Student: The target is an excisionase-family DNA binding domain-containing protein from Sulfitobacter delicatus.

Target sequence: MLSATEAADLLEITQQALDERRRAALILGVRVGEKWRYPALQFRNGRPLPRLDEVLAAHHGVNGWVILDSIMAKDTALGDRSILMLLEEEDDELLDRVIRELEDQFAP

Starting nanobody, numbered sequentially: QVQLQESGGGLVQAGGSLRLSCAASGNISSITLMGWYRQAPGKEREFVAGINRRNTIYADSVKGRFTISRDNAKNTVYLQMNSLKPEDTAVYYCAAYSRRVNQFYWGQGTQVTVSS

Here is the predicted structure of the unmutated complex.
Amino acid sequence: MLSATEAADLLEITQQALDERRRAALILGVRVGEKWRYPALQFRNGRPLPRLDEVLAAHHGVNGWVILDSIMAKDTALGDRSILMLLEEEDDELLDRVIRELEDQFAP
Amino acid sequence: QVQLQESGGGLVQAGGSLRLSCAASGNISSITLMGWYRQAPGKEREFVAGINRRNTIYADSVKGRFTISRDNAKNTVYLQMNSLKPEDTAVYYCAAYSRRVNQFYWGQGTQVTVSS
């Protein structure tokens, strides 16, 4: 877990810009007490994983811990891979399917 | 690069409605999210609502009162604001996020004033 300062430094942006991106579901933050923490696993080479924003938006703003559990859970239908692994592998066909399933699961 | 043209702000009484529009032009192929932020005097800019290809995202303070929508043919997003409250008073900024450059583009802002 990265602090807000550490995540902003990694992305080379201000903490205000970090907050703006978290609120728009462009990056994942989790609440720890009164502070925001940022799972480092979502970043590669100083940037969010490709298509992470589509995955996050499909959860429709539910609690960040729920989203973290959702993307880390391994699924036999995905060959015992997690959504996080699909993002890392850039498996676009499975990602398209998973995103549609998430939209259905988390529909408001 | 990307130009955002806002319209629809103004003065309205509490309980009233306004509709904001934001038309995007230029090199818009890499834009993955469009939406609205707002900034009240003395406060930090806060997220209001956003829309990507099919999904919408709302700040808790506006859920049920505001609706974001998009006309893909016009590359325009709309923010329908109903049941307005004095605390909704702010400058509303249209925002577009480009995944390719990992950056926001911002409009110039439009003032929304809700009187009691």

The complexes are computer models, so every structure and binding outcome here is predicted rather than measured.

The nanobody's F104, in CDR3, rests against the target's L26. Is binding lost with F104Y?

Tutor: Yes, predicted binding declines sharply, and the variant has no reliable docked position. Tyrosine adds only a hydroxyl, so this spot may tolerate polar groups poorly. The starting design remains our template.

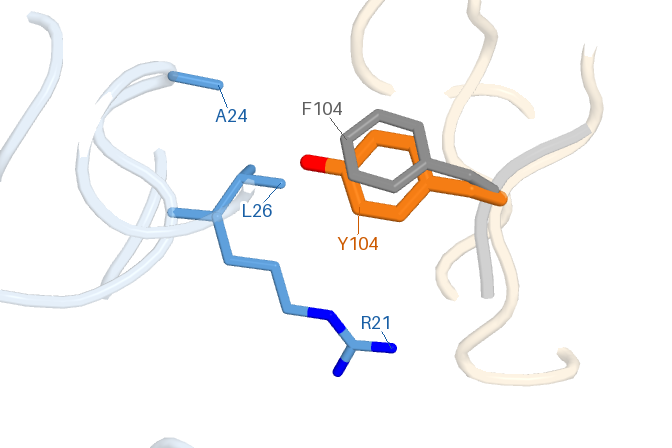
F104Y laid onto the earlier design's pose near target R21, A24 and L26, with the old side chain gray, the new one orange and target residues blue. Only one of the repeated predictions is pictured each time, with dashes for its possible hydrogen bonds; the text counts only contacts that most of the models share.

Student: L33, in CDR1, also touches target L26. Which binds more tightly, the L33W variant or the template?

Tutor: The variant, by a wide predicted margin. W33 lies against both A24 and L26 of the target, and its broad ring probably covers this nonpolar patch more fully. This becomes the template.

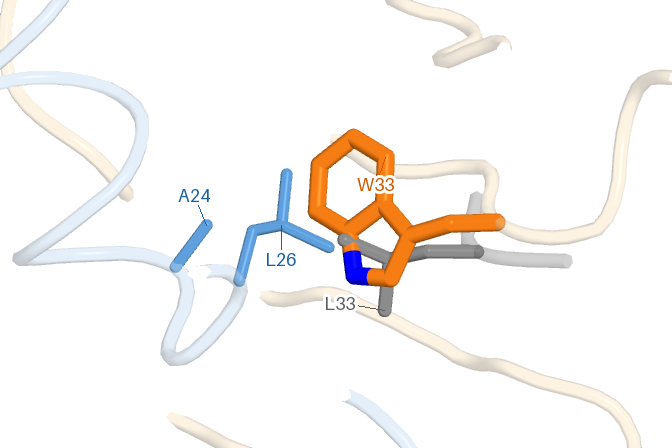
L33W beside target A24 and L26.

Student: N52 in CDR2 grazes target D53, E54 and A57. In CDR3, V101 brushes target R47, while N102 leans on R47 and hydrogen-bonds to R21 and the L11 backbone. Is binding preserved with N52V, V101L and N102A?

Tutor: Preserved and improved, the models say, so all three carry forward. V52 settles against target E54, and L101 still only brushes R47. A102 keeps the R47 contact and a hydrogen bond from its own backbone to R21, suggesting that asparagine's side chain is dispensable. This variant alone can't apportion the credit.

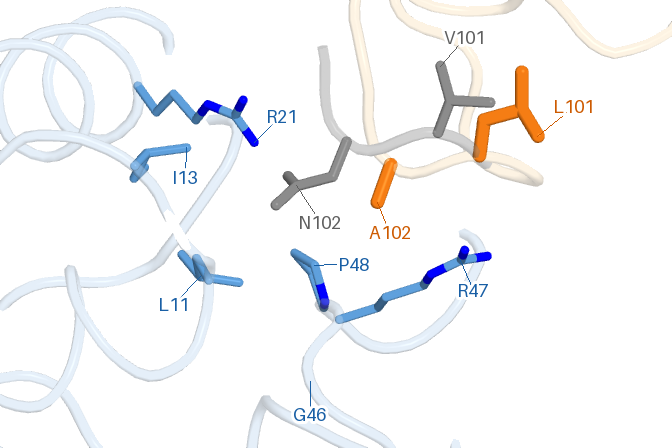
N102A and V101L near target L11, R21, R47 and P48.

Student: W33 now also hydrogen-bonds to the target's A24 backbone. R99, in CDR3, forms a salt bridge with target E54 and lies against R51 despite their like charges. What happens if we go with W33K and R99Q?

Tutor: Predicted binding gets much weaker. K33 keeps the hydrogen bond and the L26 contact but no longer packs against A24. Q99 touches target D53, without a salt bridge. Losing the ring, the charge pair or both could be responsible.

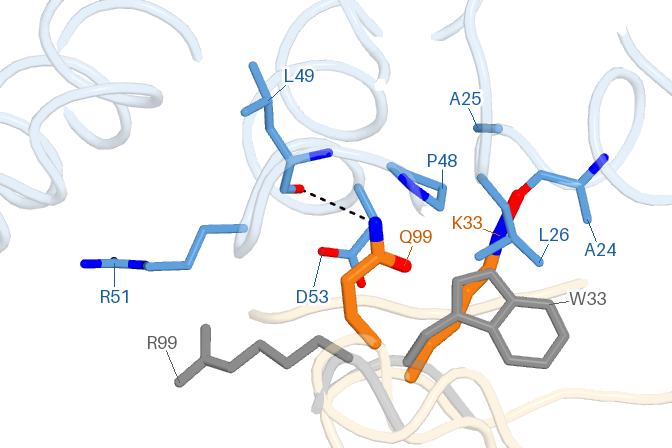
R99Q and W33K near target A24, L26, R51 and D53.

Student: In CDR2, N55 touches target A57 and hydrogen-bonds to E103, while I57 sits on target A24 and A25. Is binding lost with N55F and I57F?

Tutor: Yes, it falls steeply in the prediction. Both rings reach more of the target: F55 adds A58, H60 and P108, and F57 adds A57 and H60. But target E103 loses its hydrogen bond from position 55 and its salt bridge with the nanobody's R54. Extra contact apparently doesn't make up for those polar partners.

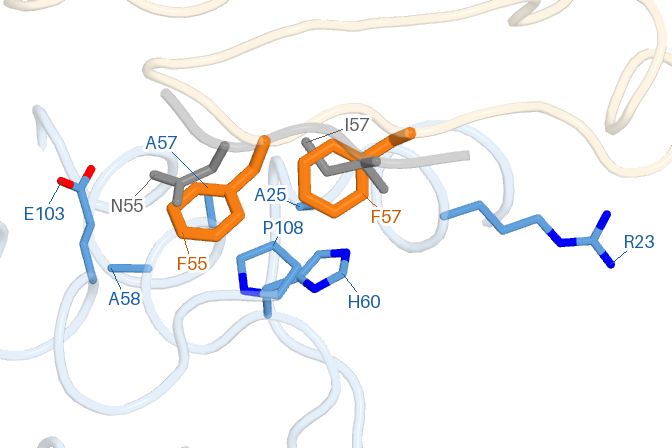
N55F and I57F near target A25, A57, H60 and E103.

Student: T32, in CDR1, hydrogen-bonds to target D53, and F104 lies against target R21 and L26. How does a variant with T32S and F104L compare with the template?

Tutor: The variant is predicted to bind more tightly and becomes the template. S32 keeps the hydrogen bond, L104 keeps the L26 contact, and the nanobody's Y97 now meets target D53. Smaller side chains may fit more comfortably, though either swap could account for the gain.

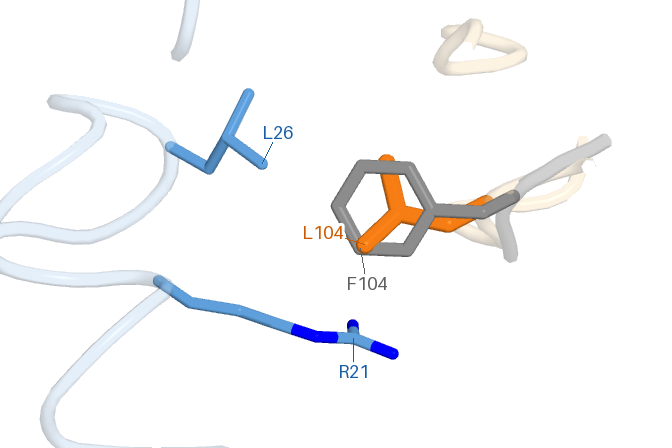
F104L beside target R21 and L26.

Student: With L104 against target L26, is binding preserved in an L104D variant?

Tutor: No, it's predicted to be greatly reduced, and no dependable pose emerges. Burying a carboxylate beside leucine would be costly. As with tyrosine, a polar group seems unwelcome here.

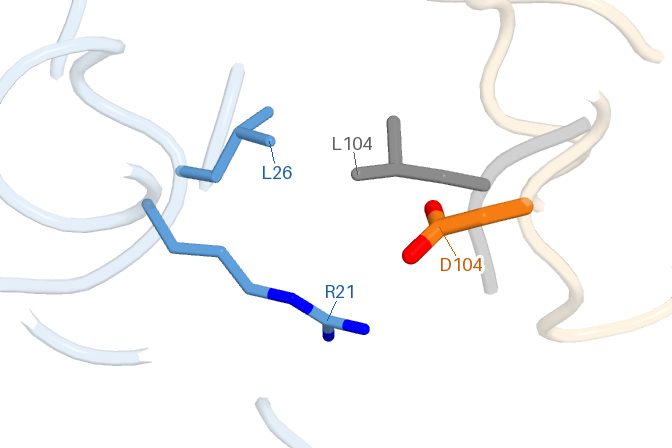
L104D laid onto the earlier design's pose near target R21 and L26.

Student: W33 covers target A24 and L26. In CDR3, R100 skims target R47, and A102 contacts R21 and R47. What happens with W33R, R100E and A102Q?

Tutor: Modelled binding gets weaker. R33 gains a salt bridge with target D53 but stops packing against A24, and S32 loses its bond to D53. E100 finds no stable partner, and Q102 only grazes R47. The cause can't be isolated, but the new salt bridge doesn't rescue the combination.

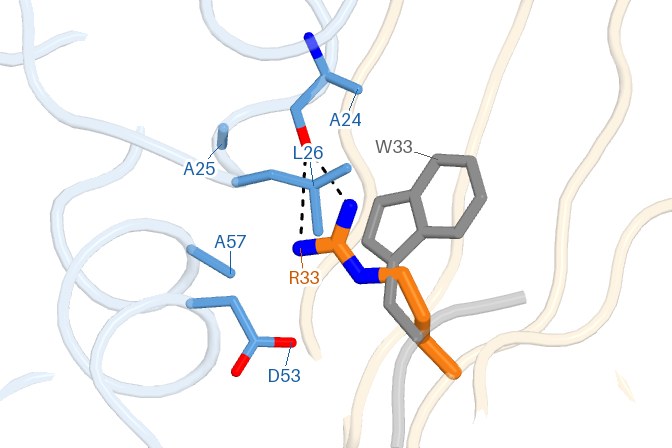
W33R near target A24, L26 and D53.

Student: I57 rests on target A25, R99 pairs with E54, and L104 meets L26. Is binding lost with I57T, R99P and L104Q?

Tutor: Yes, predicted binding declines. T57 and Q104 make only glancing contact, while P99 touches target D53 and cannot form the salt bridge. Thinner nonpolar packing, the missing charge and proline's constraint on the loop are all plausible causes.

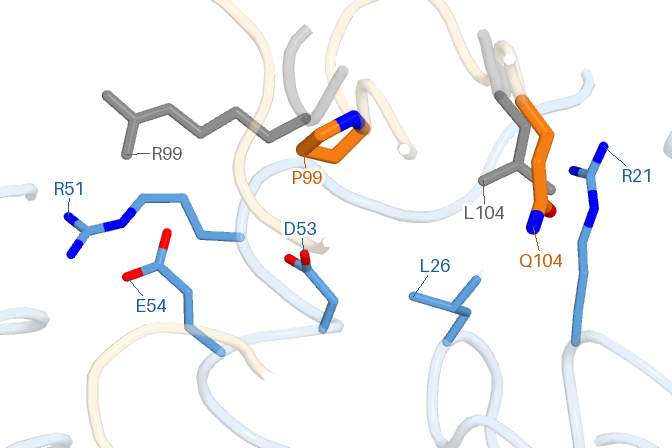
R99P and L104Q near target R21, L26, D53 and E54.

Student: The nanobody's R100 hardly reaches target R47. Which binds more tightly, an R100Q variant or the template?

Tutor: Neither; they look equivalent in the models, so the template stays. Q100 hydrogen-bonds to R47 through its backbone, which needs no particular side chain. Arginine's charge seems to add little here.

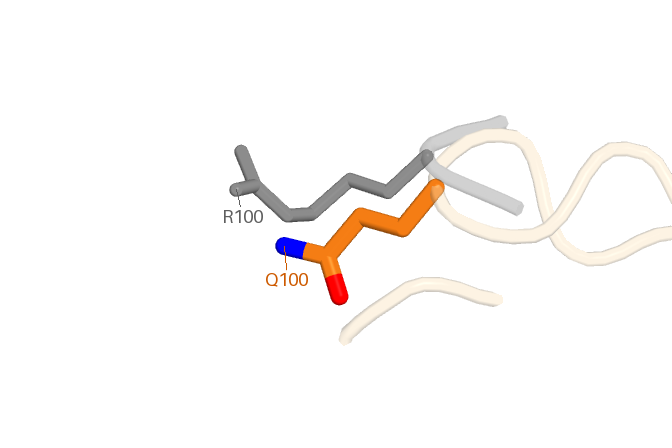
R100Q, with no target residue close enough to be drawn.

Student: R53, in CDR2, touches target E54 and I99, forms a salt bridge with E103 and sits near the like-charged R51. T56 skims target H60. Is binding preserved with R53L and T56S?

Tutor: Yes, predicted binding is essentially preserved, and we keep the template. L53 retains only the E54 contact, and S56 still skims H60. Relief from repulsion by R51 may offset the lost salt bridge.

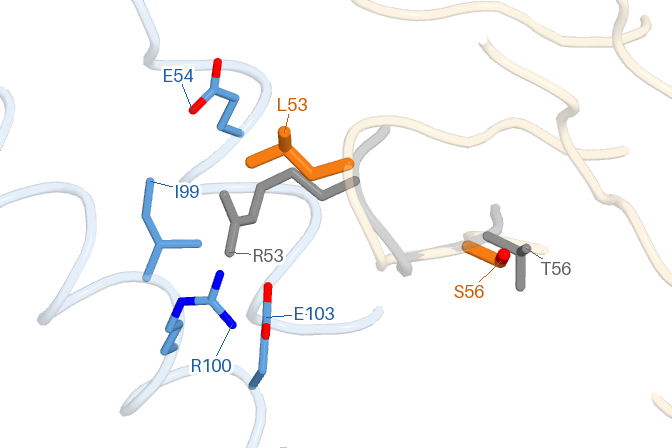
R53L and T56S near target E54, I99, R100 and E103.

Student: What happens if we go with I57L, where the isoleucine lies on target A25?

Tutor: Nothing really; computed binding is roughly unchanged, as is our template. L57 rests on the neighboring A24 instead, so either aliphatic shape seems to serve.

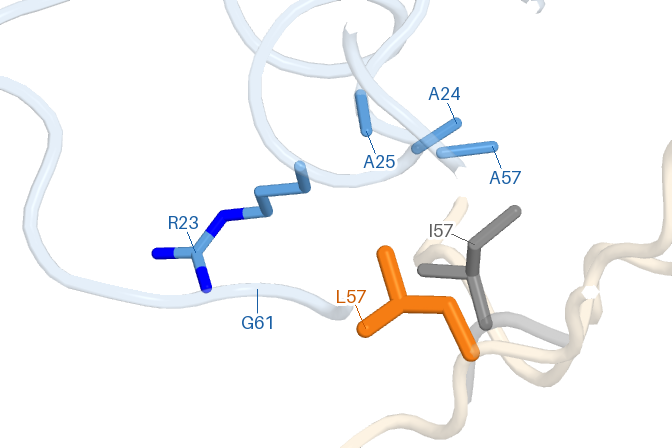
I57L near target R23, A24, A25 and A57.

Student: S32 hydrogen-bonds to target D53, and R53 reaches E54, I99 and E103. Is binding lost with S32M and R53F?

Tutor: Yes, the predicted decline is large. M32 has no lasting target contact, and F53 keeps only E54. The leucine variant gave up the same contacts at 53 without harm, so that loss alone is an unlikely explanation. Methionine or the rigid ring may fit this acidic surface poorly.

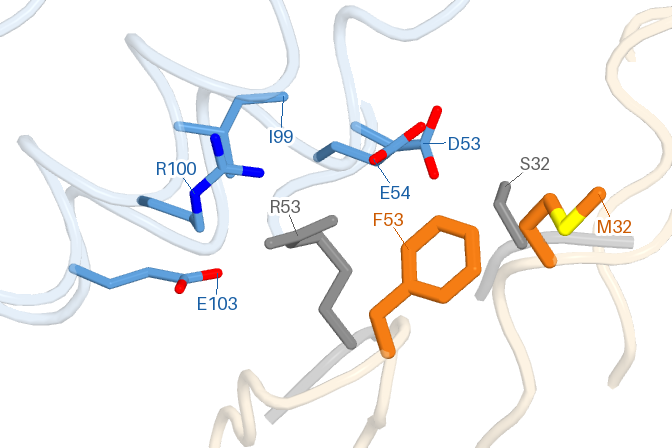
R53F and S32M near target D53, E54, I99 and E103.

Student: L101 just brushes target R47. How does an L101I variant compare with the template?

Tutor: They look equivalent in the prediction, and the template stays. I101 touches R47 just as lightly, so its branching probably matters little at this edge of the interface.

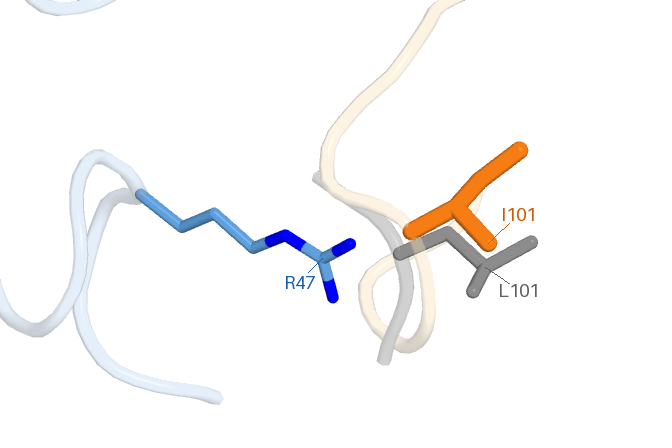
L101I beside target R47.

Student: V52 sits against target E54. Is binding preserved if V52N restores the original residue?

Tutor: No, predicted binding is reduced. N52 only grazes target D53, E54 and A57, and W33 loses its hydrogen bond to the A24 backbone. Valine likely fits better against the nonpolar stem of E54. This single swap suggests that N52V contributed to the earlier three-swap gain.

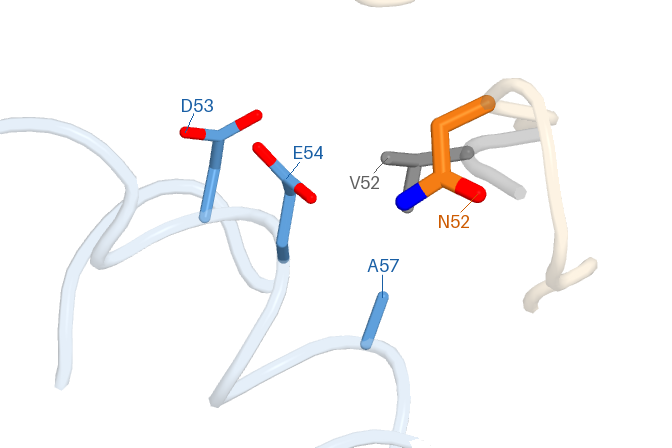
V52N near target D53, E54 and A57.

Student: S32 has its hydrogen bond to target D53, and the nanobody's R100 its faint contact with R47. What happens with S32A and R100K?

Tutor: Predicted binding is roughly unchanged, so neither swap is kept. A32 barely reaches D53, and K100 bonds to R47 through its backbone. The serine's hydrogen bond appears dispensable.

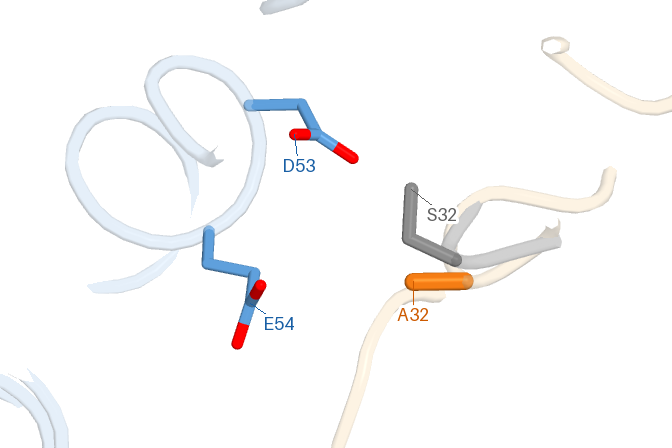
S32A near target D53 and E54.

Student: Is binding lost with S32H, replacing that same serine bonded to target D53?

Tutor: No, the models show a gain, and the swap is kept. H32 itself only brushes target E54. Elsewhere, R99 adds a salt bridge with D53 and I57 reaches target A57, while L104 loses its packing against L26. The benefit may be indirect, since histidine's own contacts don't explain it.

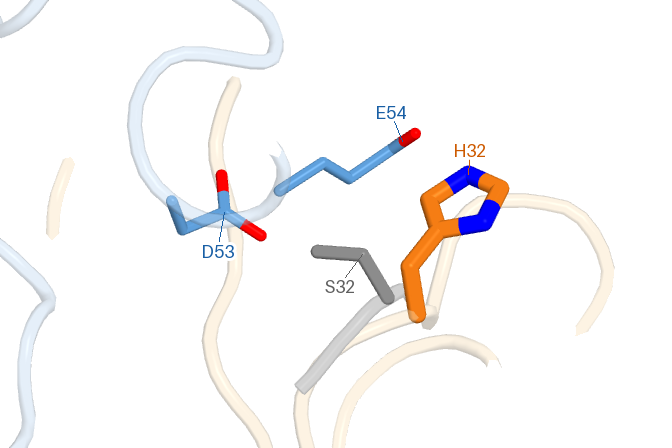
S32H near target D53 and E54.

Student: Which design is best overall?

Tutor: That S32H variant, which differs from the start by T32H, L33W, N52V, V101L, N102A and F104L. It is predicted to bind far better, with a confidently modelled interface.

Final sequence: QVQLQESGGGLVQAGGSLRLSCAASGNISSIHWMGWYRQAPGKEREFVAGIVRRNTIYADSVKGRFTISRDNAKNTVYLQMNSLKPEDTAVYYCAAYSRRLAQLYWGQGTQVTVSS

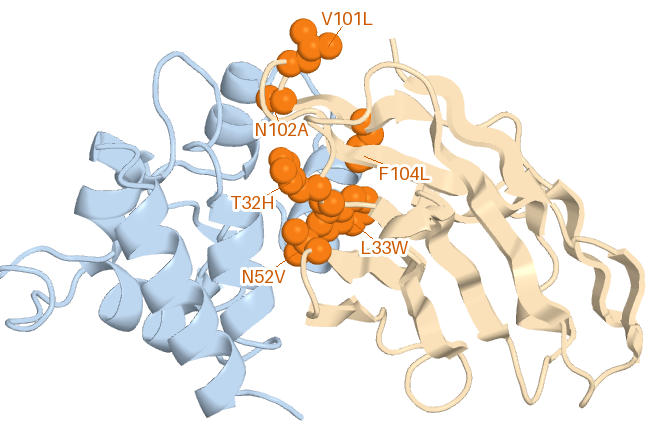
The whole final complex, with the target pale blue, the nanobody pale orange and side chains that differ from the start as orange spheres.

Student: What does this target want from a binder?

Tutor: The predictions favor nonpolar cover for the target's A24, A25 and L26. Tryptophan at nanobody position 33 gives the clearest gain, alongside Y97 and isoleucine or leucine at 57. Framework F47 lies on target E20, R23 and A24. Position 104 does best with leucine or phenylalanine, even though its L26 contact fades in the final model.

The target's acidic D53, E54 and E103 are met by the nanobody's R99, R54 and N55, whose charge and hydrogen bonds look worth keeping, although R99 and N55 were only changed alongside other residues and R54 never was. Valine is favored at 52 and histidine at 32. Alanine suffices at 102, where the backbone bonds to target R21, and positions 100 and 101 tolerate modest changes.

The models argue most directly against tyrosine or aspartate at 104 and asparagine at 52. Less certainly, because the swaps came in groups, they disfavor lysine or arginine at 33, methionine at 32, and phenylalanine at 53, 55 or 57.